# What Makes a Better Binder for Exodeoxyribonuclease V Beta Chain?

The target is the exodeoxyribonuclease V beta chain from *Borrelia crocidurae*, possibly one domain of it.

Target sequence: MLIQQKIEYFNSKLNTPMIQELLIKMIYNMLNKKINFIDTKLCEIQELQKEMEFLIKINTKIYKQMSLFKQYNRLDFMLNNGYIKGIIDLIFKINNKIYILDYKTNYLGENPKDYRLSHLTKKMKQENYDLQYKIYTLGIKKILFKNKEEYEKHFGGVIYLFTRAFQEDIQTQDQTQNGIYSTIPNFQEIELEQIYLQLKH

Starting binder, a minibinder of 82 residues and the first reference: MSDLLRRLREALAAFLRHNASDSPSSLRRLIAALINAALAAMGGSSFVPERRPFDEDDFDDDDVAFAASISKEEFRRRVLRE

Folding the sequences together gives this model.
């Protein structure tokens, strides 16, 4: 409740120069943060694609079962005529590896420690964001990679940035990775049937 | 560094002019728009996977495609025709 009040207050005050500057500084801090997982900053990435739209055709049986589970209803996916449709916030390439990145605005607390990896991992599970990145990764895998060897060689993983961690009040030492969640999904878990089995649980 | 901050300020100003009658539905949409505007100035080449253009007629069950060969507007038109 208090967190939502801060969000609504922030939106209602967007016309004030102070709030605008706080927002700009937060995003600047995020873009200028070195992400240890990729050893680079977002503002330095040379090869990227913003807001990549994707389409996954799924068989009718799995499609009907997926439409019954509410877990994916809280994700930025849309079911349409036997397809899963969505938008990946950012795809980029570094050192011949492909990465998927997503921005999240969840409020996890007022202190830097609220955005450390253990808290992010719990939040990822609570919100089913692992379902989200598995679906994104399925799309990338099916389009780009012939087999497990190519996947492991050329897929770098997924990154979730919890943007509120980059506010001035929450920012800590440059070496910390607070607000940054990353993982490399296992090749065998990135199959439509395996993702479907996750939904049943 | 100062260039990135200037670009972010310009992007926010542009966003507010274009959306004066539309408030953002969520903080996420505003943040994504600002990030995308800043990255457009920094991000060199846009790349698109070249393996397969999207074609609905070539789809078997369990096929996956990116809509990379069609514009966002074309993708929206196909989705919203339902």
């Amino acid at each position: 409740m208090l967190i939502q009040q801060k969000i609504e207050y922030f939106n209602s005050k967007l016309n004030t120069p102070m709030i605008q500057e706080l927002l700009i500084k937060m995003i600047y801090n995020m873009l200028n943060k070195k992400i240890n997982f990729i050893d680079t900053k977002l503002c330095e990435i040379q090869e990227l694609q913003k807001e990549m739209e994707f389409l996954i055709k799924i068989n009718t049986k799995i499609y009907k079962q997926m439409s019954l589970f509410k877990q994916y209803n809280r994700l930025d996916f849309m079911l349409n005529n036997g397809y899963i449709k969505g938008i990946i916030d950012l795809i980029f390439k570094i050192n011949n590896k492909i990465y998927i990145l997503d921005y999240k605005t969840n409020y996890l607390g007022e202190n830097p420690k609220d955005y450390r990896l253990s808290h992010l991992t719990k939040k990822m599970k609570q919100e089913n964001y692992d379902l989200q990145y598995k679906i994104y990764t399925l799309g990338i895998k099916k389009i780009l990679f012939k087999n497990k060897e190519e996947y492991e060689k050329h897929f770098g993983g997924v990154i979730y940035l919890f943007t509120r961690a980059f506010q001035e009040d929450i920012q800590t030492q440059d070496q910390t990775q607070n607000g940054i969640y990353s993982t490399i999904p296992n090749f065998q878990e990135i199959e439509l049937e395996q993702i479907y089995l996750q939904l049943k649980h | 560094m100062s260039d990135l901050l200037r670009r972010l300020r310009e992007a926010l100003a542009a966003f507010l002019r274009h959306n004066a009658s539309d408030s953002p539905s969520s903080l996420r949409r505003l943040i994504a728009a600002l990030i995308n505007a800043a990255l457009a100035a920094m991000g060199g080449s846009s790349f698109v996977p070249e393996r397969r253009p999207f074609d609905e007629d070539d789809f078997d069950d369990d096929d996956v495609a990116f809509a990379a060969s069609i514009s966002k507007e074309e993708f929206r038109r196909r989705v919203l025709r339902e």

Structures and outcomes alike are computed, not measured: each effect comes from comparing the interfaces that a structure prediction model gives for the variant and the reference.

## 1. Asp62 to Tyr, Phe66 to Trp

What is the expected binding outcome of Asp62 to Tyr together with Phe66 to Trp, relative to the reference?

Prediction: likely comparable to the reference, which stays in place.

In the reference, loop residue Asp62 only grazes the target, and its Tyr replacement does little more, brushing the target's Lys142. Phe66, on the binder's short strand, rests on the target's Ile143, and Trp loses that contact. Val79 gains one with the target's Tyr83, which perhaps offsets the loss.

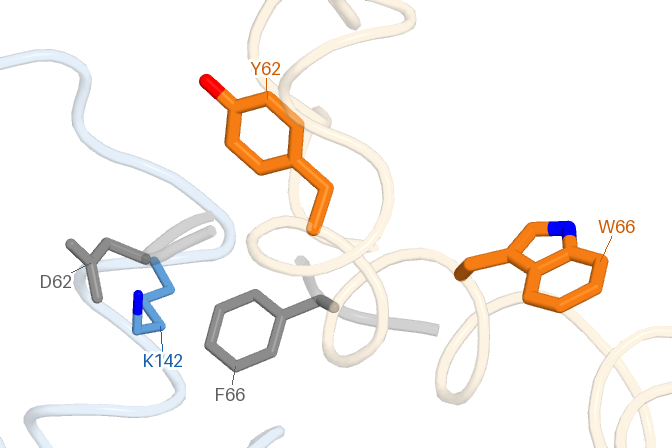
The edits Asp62 to Tyr and Phe66 to Trp, with the old side chains gray, the new ones orange and the target's Lys142 blue. In every panel, a dashed line is a polar contact in that particular model; the text goes by what most predictions agree on, which may be fewer bonds.

## 2. Phe59 to Glu, Lys72 to Pro

Is it true that Phe59 to Glu plus Lys72 to Pro would leave binding to the target unaffected?

Prediction: yes, essentially unaffected. The reference does not change.

Phe59, in the third helix, has no lasting contact with the target, and neither does Glu. Lys72, in the fourth helix, lies against the target's Glu53, a contact that Pro gives up. Proline often disturbs helices, yet no predicted cost appears, so this lysine contact probably contributes little here.

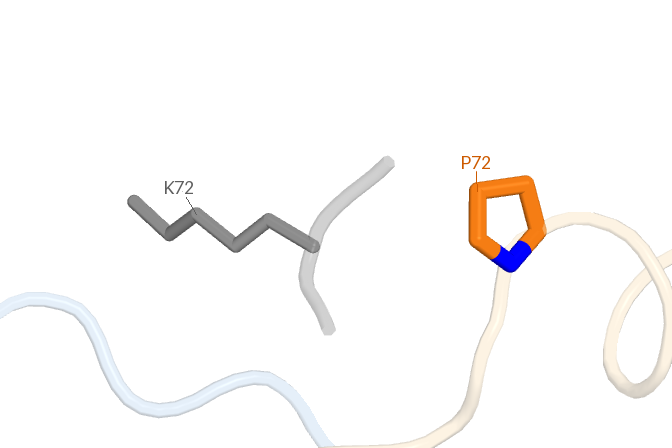
The edit Lys72 to Pro, with no target residue close enough to be drawn.

## 3. Gly44 to Ala, Ser45 to Thr

Is binding gained or reduced with Gly44 to Ala and Ser45 to Thr?

Prediction: gained. This variant becomes the new reference.

Both residues sit in the loop after the second helix. Gly44 hardly meets the target, whereas Ala44 rests on the target's Gln46 and Leu48. Thr45 keeps the backbone pairing with those same two residues, and its side chain adds a hydrogen bond to the backbone of Gln46. The extra methyl groups may help fill this contact, but the pose also shifts and the two edits are not separated.

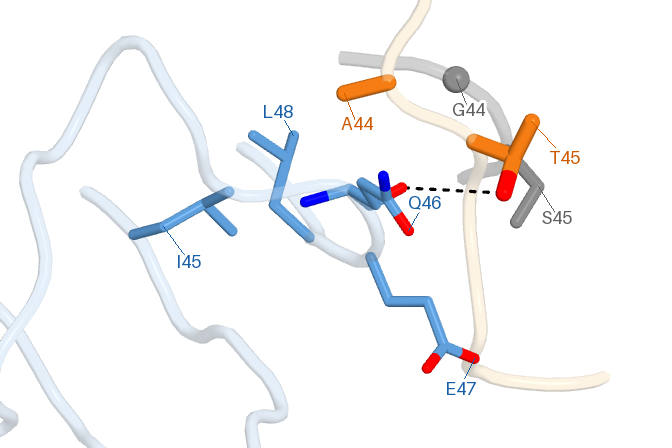
The edits Gly44 to Ala and Ser45 to Thr beside the target's Ile45, Gln46, Glu47 and Leu48.

## 4. Ile35 to Leu, Phe66 to His, Lys72 to Asn

What does the trio Ile35 to Leu, Phe66 to His and Lys72 to Asn do to affinity for the target?

Prediction: leaves it unchanged. The reference stands.

Ile35, in the second helix, touches the target's Met30 and Tyr103; Leu keeps both and adds Ile27 and Leu31. His66 keeps Tyr83 but loses Leu55 and Asn80. Asn72 trades a hydrogen bond to the backbone of Glu51 for one to Lys85. Neighboring Ile31 and Leu34 each lose a contact, so gains and losses may roughly cancel.

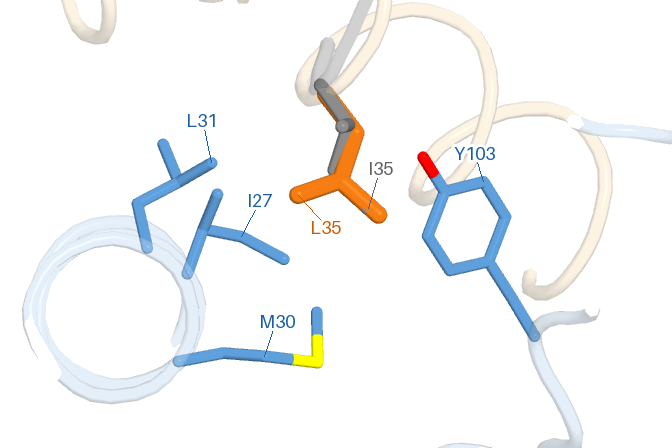
The edit Ile35 to Leu among the target's Ile27, Met30, Leu31 and Tyr103.

## 5. Leu5 to Glu, Ala40 to Asp

Is the interaction with the target likely to be reinforced by Leu5 to Glu and Ala40 to Asp?

Prediction: no, likely left as is. The reference is kept.

Leu5, in the first helix, lies on the target's Tyr28. Glu5 stays there and forms a salt bridge with Lys25. Asp40, near the end of the second helix, pairs with Lys50. Opposite charges attract, but the shifted pose also loses side-chain hydrogen bonds from Arg28 and Thr45, which may use up the benefit.

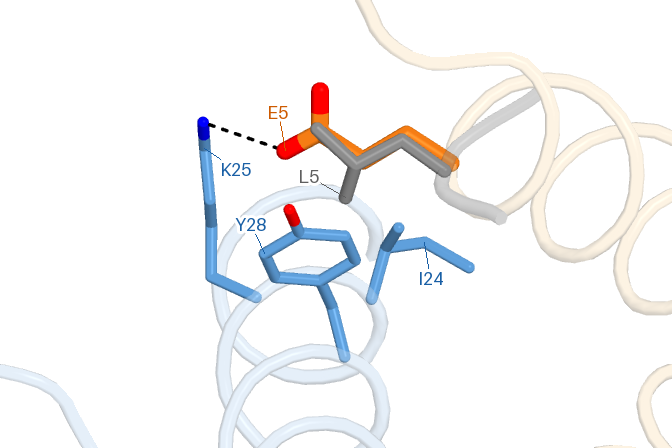
The edit Leu5 to Glu near the target's Ile24, Lys25 and Tyr28.

## 6. Ala44 to Leu, Val48 to Ala, Arg76 to Lys

What is the expected binding outcome of Ala44 to Leu, Val48 to Ala and Arg76 to Lys, relative to the reference?

Prediction: likely impaired relative to the reference, so all three edits are dropped.

In the loop, Leu44 holds on to the target's Leu48 but loses Gln46, and Ala48 loses the contacts Val48 makes with Gln49 and Met52. In the fourth helix, Lys76 no longer makes the salt bridge that Arg76 has with Glu51, although the positive charge remains. The pose moves too, and nothing here shows which edit matters most.

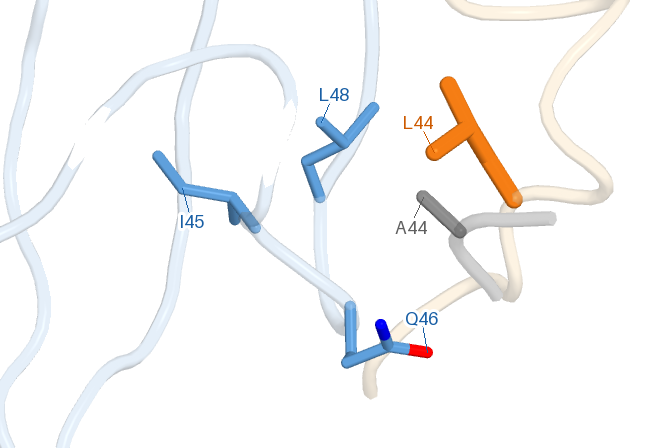
The edit Ala44 to Leu beside the target's Ile45, Gln46 and Leu48.

## 7. Leu4 to Lys, Leu16 to Val, Leu39 to Phe

Is it true that Leu4 to Lys, Leu16 to Val and Leu39 to Phe together would leave binding unaffected?

Prediction: no, binding would drop. The reference remains.

Leu4 and Leu16 are at opposite ends of the first helix. Leu4 sits on the target's Tyr28 and Leu31; Lys4 leaves both for a hydrogen bond to the backbone of Cys43. Val16 moves from Leu14 to Gln20. In the second helix, Phe39 actually widens its contact, adding Leu31 and Leu42 to Leu48 and Leu90. Placing a charge where a greasy side chain sat is a plausible cost, though the trio is not separated.

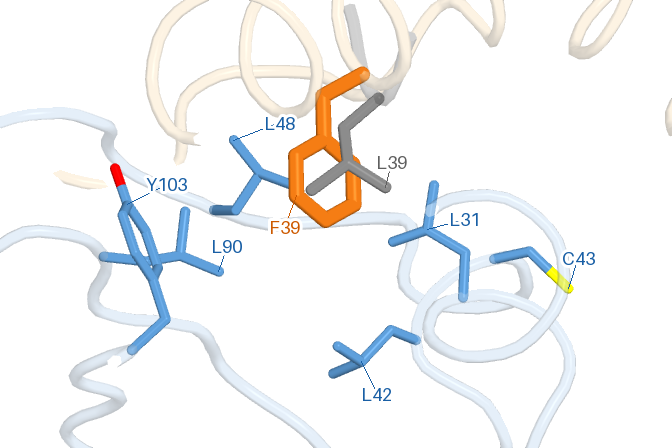
The edit Leu39 to Phe among the target's Leu31, Leu42, Cys43, Leu48, Leu90 and Tyr103.

## 8. Ile35 to Asn, Arg78 to Met

Is binding gained or reduced with Ile35 to Asn and Arg78 to Met?

Prediction: reduced. Neither edit is carried forward.

Asn35 still touches the target's Tyr103, with an added hydrogen bond, and reaches Leu31, but it loses Met30. In the fourth helix, Met78 loses the contact Arg78 has with the target's own Met78. A polar side chain among mostly greasy neighbors may be the problem at position 35, but the second edit leaves that open.

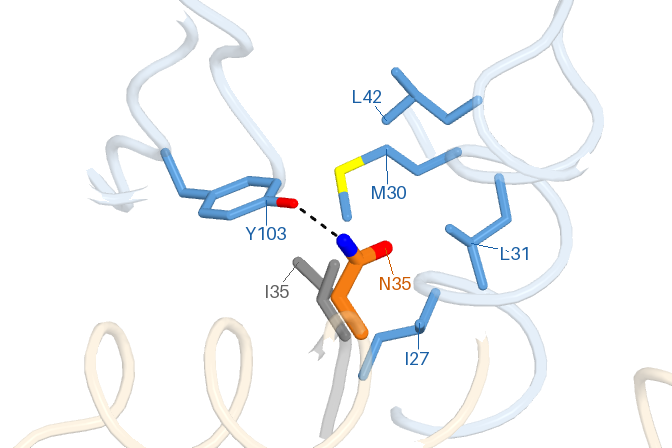
The edit Ile35 to Asn among the target's Ile27, Met30, Leu31, Leu42 and Tyr103.

## 9. Ala44 to Ser, Arg51 to Glu

What does the pair Ala44 to Ser and Arg51 to Glu do to affinity for the target?

Prediction: lowers it. The reference holds.

Ser44 gains a hydrogen bond to the backbone of the target's Ile45 and stays on Leu48, but loses Gln46. Further along the loop, Glu51 still rests on Ile143 without the hydrogen bond that Arg51 makes to its backbone. The pose shifts, with contacts won and lost elsewhere, and these changes do not settle which edit is responsible.

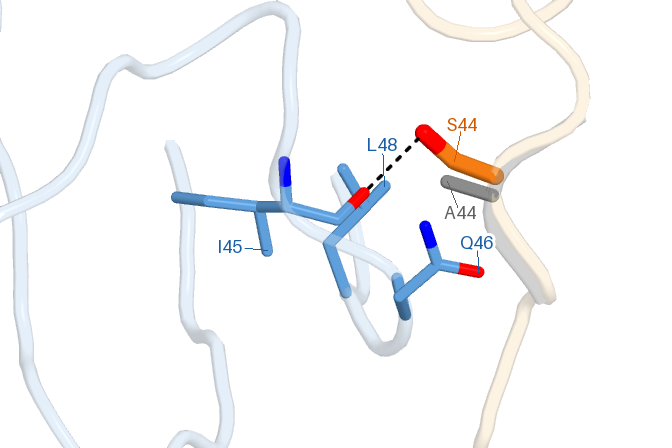
The edit Ala44 to Ser beside the target's Ile45, Gln46 and Leu48.

## 10. Arg28 to Asp, Phe47 to Pro, Asp63 to Glu

Is the interaction with the target likely to be reinforced by Arg28 to Asp, Phe47 to Pro and Asp63 to Glu?

Prediction: no, likely undermined. The reference is unchanged.

Arg28, in the second helix, bridges the target's Asp89 and Asp102; Asp28 loses both, which fits a negative charge replacing a positive one. In the loop, Pro47 keeps Glu47, Leu48 and Lys93 but loses Ile91, Phe92 and Ile98. Glu63 swaps a salt bridge with Lys57 for one with Lys142. The edits' shares of the loss cannot be told apart.

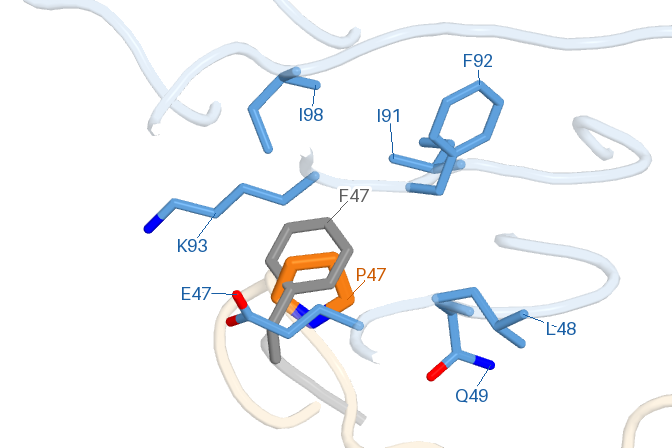
The edit Phe47 to Pro among the target's Glu47, Leu48, Gln49, Ile91, Phe92, Lys93 and Ile98.

## 11. Leu39 to Phe, Phe75 to Leu

What is the expected binding outcome of Leu39 to Phe with Phe75 to Leu, relative to the reference?

Prediction: likely comparable to the reference, which stays.

Phe39 again keeps the target's Leu48 and Leu90 and adds Leu42. In the fourth helix, Leu75 keeps Met78, Lys85 and Gly86 but loses Phe77 and Ile87. The larger side chain at one site may make up for the smaller one at the other. Phe39 also appears in the weaker variant 7, so it need not be what hurt there.

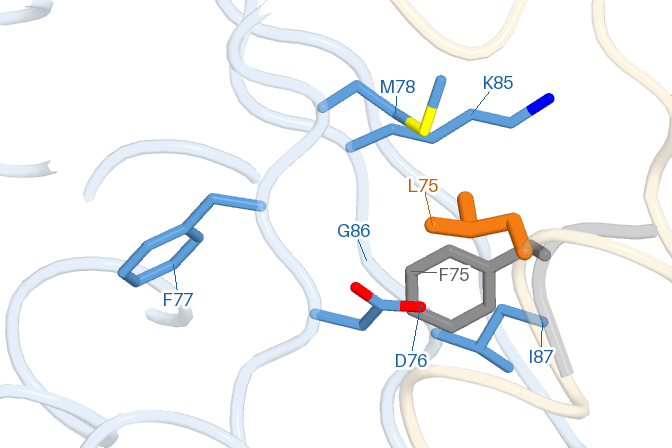
The edit Phe75 to Leu among the target's Asp76, Phe77, Met78, Lys85, Gly86 and Ile87.

## 12. Asn36 to Gln, Arg51 to Ile, Asp58 to Glu

Is it true that Asn36 to Gln, Arg51 to Ile and Asp58 to Glu would leave binding unaffected?

Prediction: yes, essentially unaffected. The reference carries on.

In the second helix, Gln36 stays on the target's Lys50 but exchanges a hydrogen bond with Glu51 for one to the backbone of Asp89. Ile51 loses touch with Ile143, and Glu58, in the third helix, loses the salt bridge to Lys142. Arg51's hydrogen bond disappears here as it does in variant 9, so that loss alone does not seem decisive.

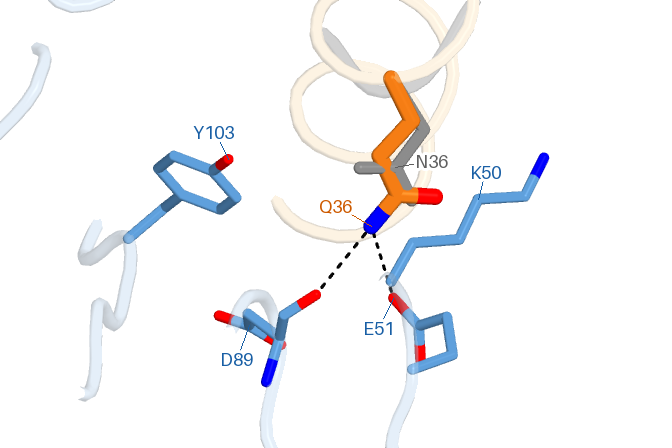
The edit Asn36 to Gln near the target's Lys50, Glu51, Asp89 and Tyr103.

## 13. Pro53 to Met, Phe66 to Leu

Is binding gained or reduced with Pro53 to Met and Phe66 to Leu?

Prediction: neither; it is unchanged, and so is the reference.

In the loop, Met53 keeps its backbone pairing with the target's Leu55 and its contact with Glu53, trading Phe54 for Leu55. Leu66 keeps Tyr83 but loses Leu55 and Asn80. Position 66 once more takes a different side chain without a clear predicted effect.

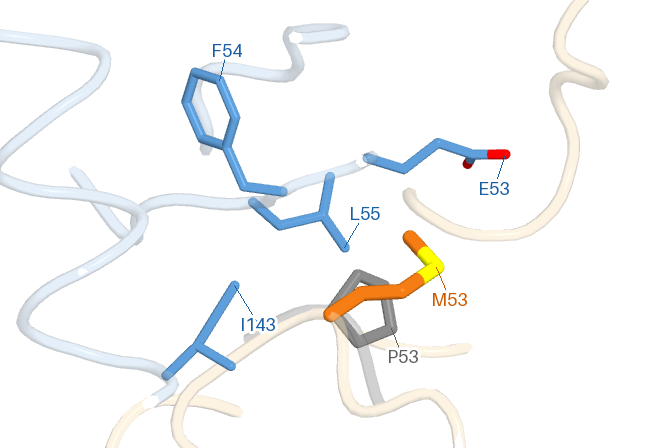
The edit Pro53 to Met beside the target's Glu53, Phe54, Leu55 and Ile143.

## 14. Leu27 to Ile, Phe59 to Arg

What does Leu27 to Ile with Phe59 to Arg do to affinity for the target?

Prediction: raises it. This variant becomes the reference.

At the start of the second helix, Ile27 keeps Leu27's contacts with the target's Phe10 and Thr105. In the third helix, Arg59 keeps only Tyr83, losing Leu55 and Lys57. The pose shifts, and the backbones of Phe47 and Val48 gain hydrogen bonds with the target. Those may help, but the contacts do not fully explain the gain.

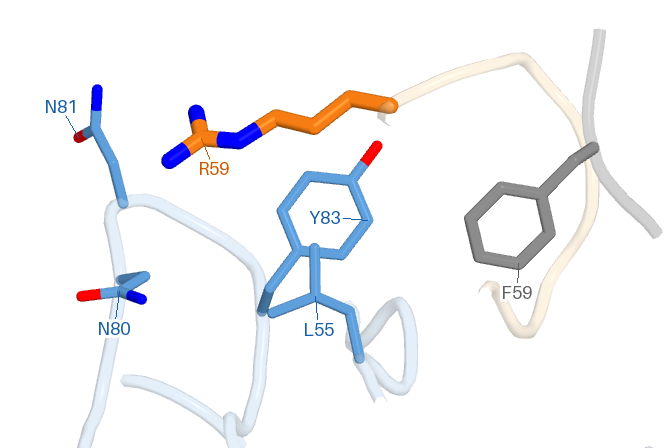
The edit Phe59 to Arg near the target's Leu55, Asn80, Asn81 and Tyr83.

## 15. Ile35 to Val, Val48 to Ala, Phe66 to Ile

Is the interaction with the target likely to be reinforced by Ile35 to Val, Val48 to Ala and Phe66 to Ile?

Prediction: yes, likely reinforced. All three edits are carried forward.

Val35 stays greasy and keeps the target's Tyr103, trading Met30 for Leu31. Ala48 keeps its backbone hydrogen bond to Gln49, and Ile66 keeps Ile143 while losing Met52. Leu8, Ile31 and Ala32 each gain a contact, though Arg28 loses its bridge to Asp102. The smaller side chains may let the helices settle more closely, but no single edit can claim the gain.

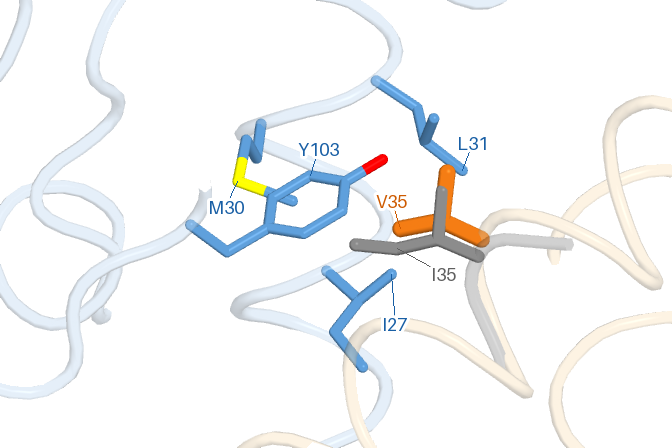
The edit Ile35 to Val among the target's Ile27, Met30, Leu31 and Tyr103.

## What does this target want from a binder?

The last variant is the best overall, predicted to be far better than the start. It carries Leu27 to Ile, Ile35 to Val, Gly44 to Ala, Ser45 to Thr, Val48 to Ala, Phe59 to Arg and Phe66 to Ile.

Final binder: MSDLLRRLREALAAFLRHNASDSPSSIRRLIAALVNAALAAMGATSFAPERRPFDEDDRDDDDVAIAASISKEEFRRRVLRE

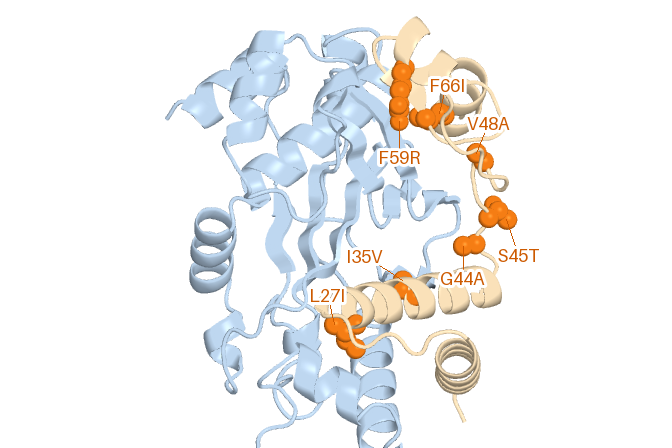
The whole final complex, with the target pale blue, the binder pale orange and the side chains that differ from the start as orange spheres.

The predictions favor a greasy face on the first two helices. Leu4, Leu5, Leu8, Leu12 and Leu16 line the first, meeting target residues such as Tyr28, Ile24 and Leu14; position 5 also tolerates Glu, while Lys at position 4 appears only in a weaker trio. On the second, Ile27, Leu30, Ile31, Leu34 and Val35 do similar work. Position 35 accepts Leu or Val, but Asn there is suspect.

Charge should answer charge: Arg9 pairs with the target's Glu21, and Arg28 with Asp89. An acid at 28 is best avoided, though it was only tried alongside other edits.

In the loop, the predictions favor Ala44 and Thr45 against the target's Gln46 and Leu48. Both Leu and Ser at 44 occur in weaker variants. Phe47 is worth keeping. Ala48 occurs in one weaker and one stronger variant, so its own effect is unresolved.

Positions 66 and 72 look forgiving, and are sensible places to explore.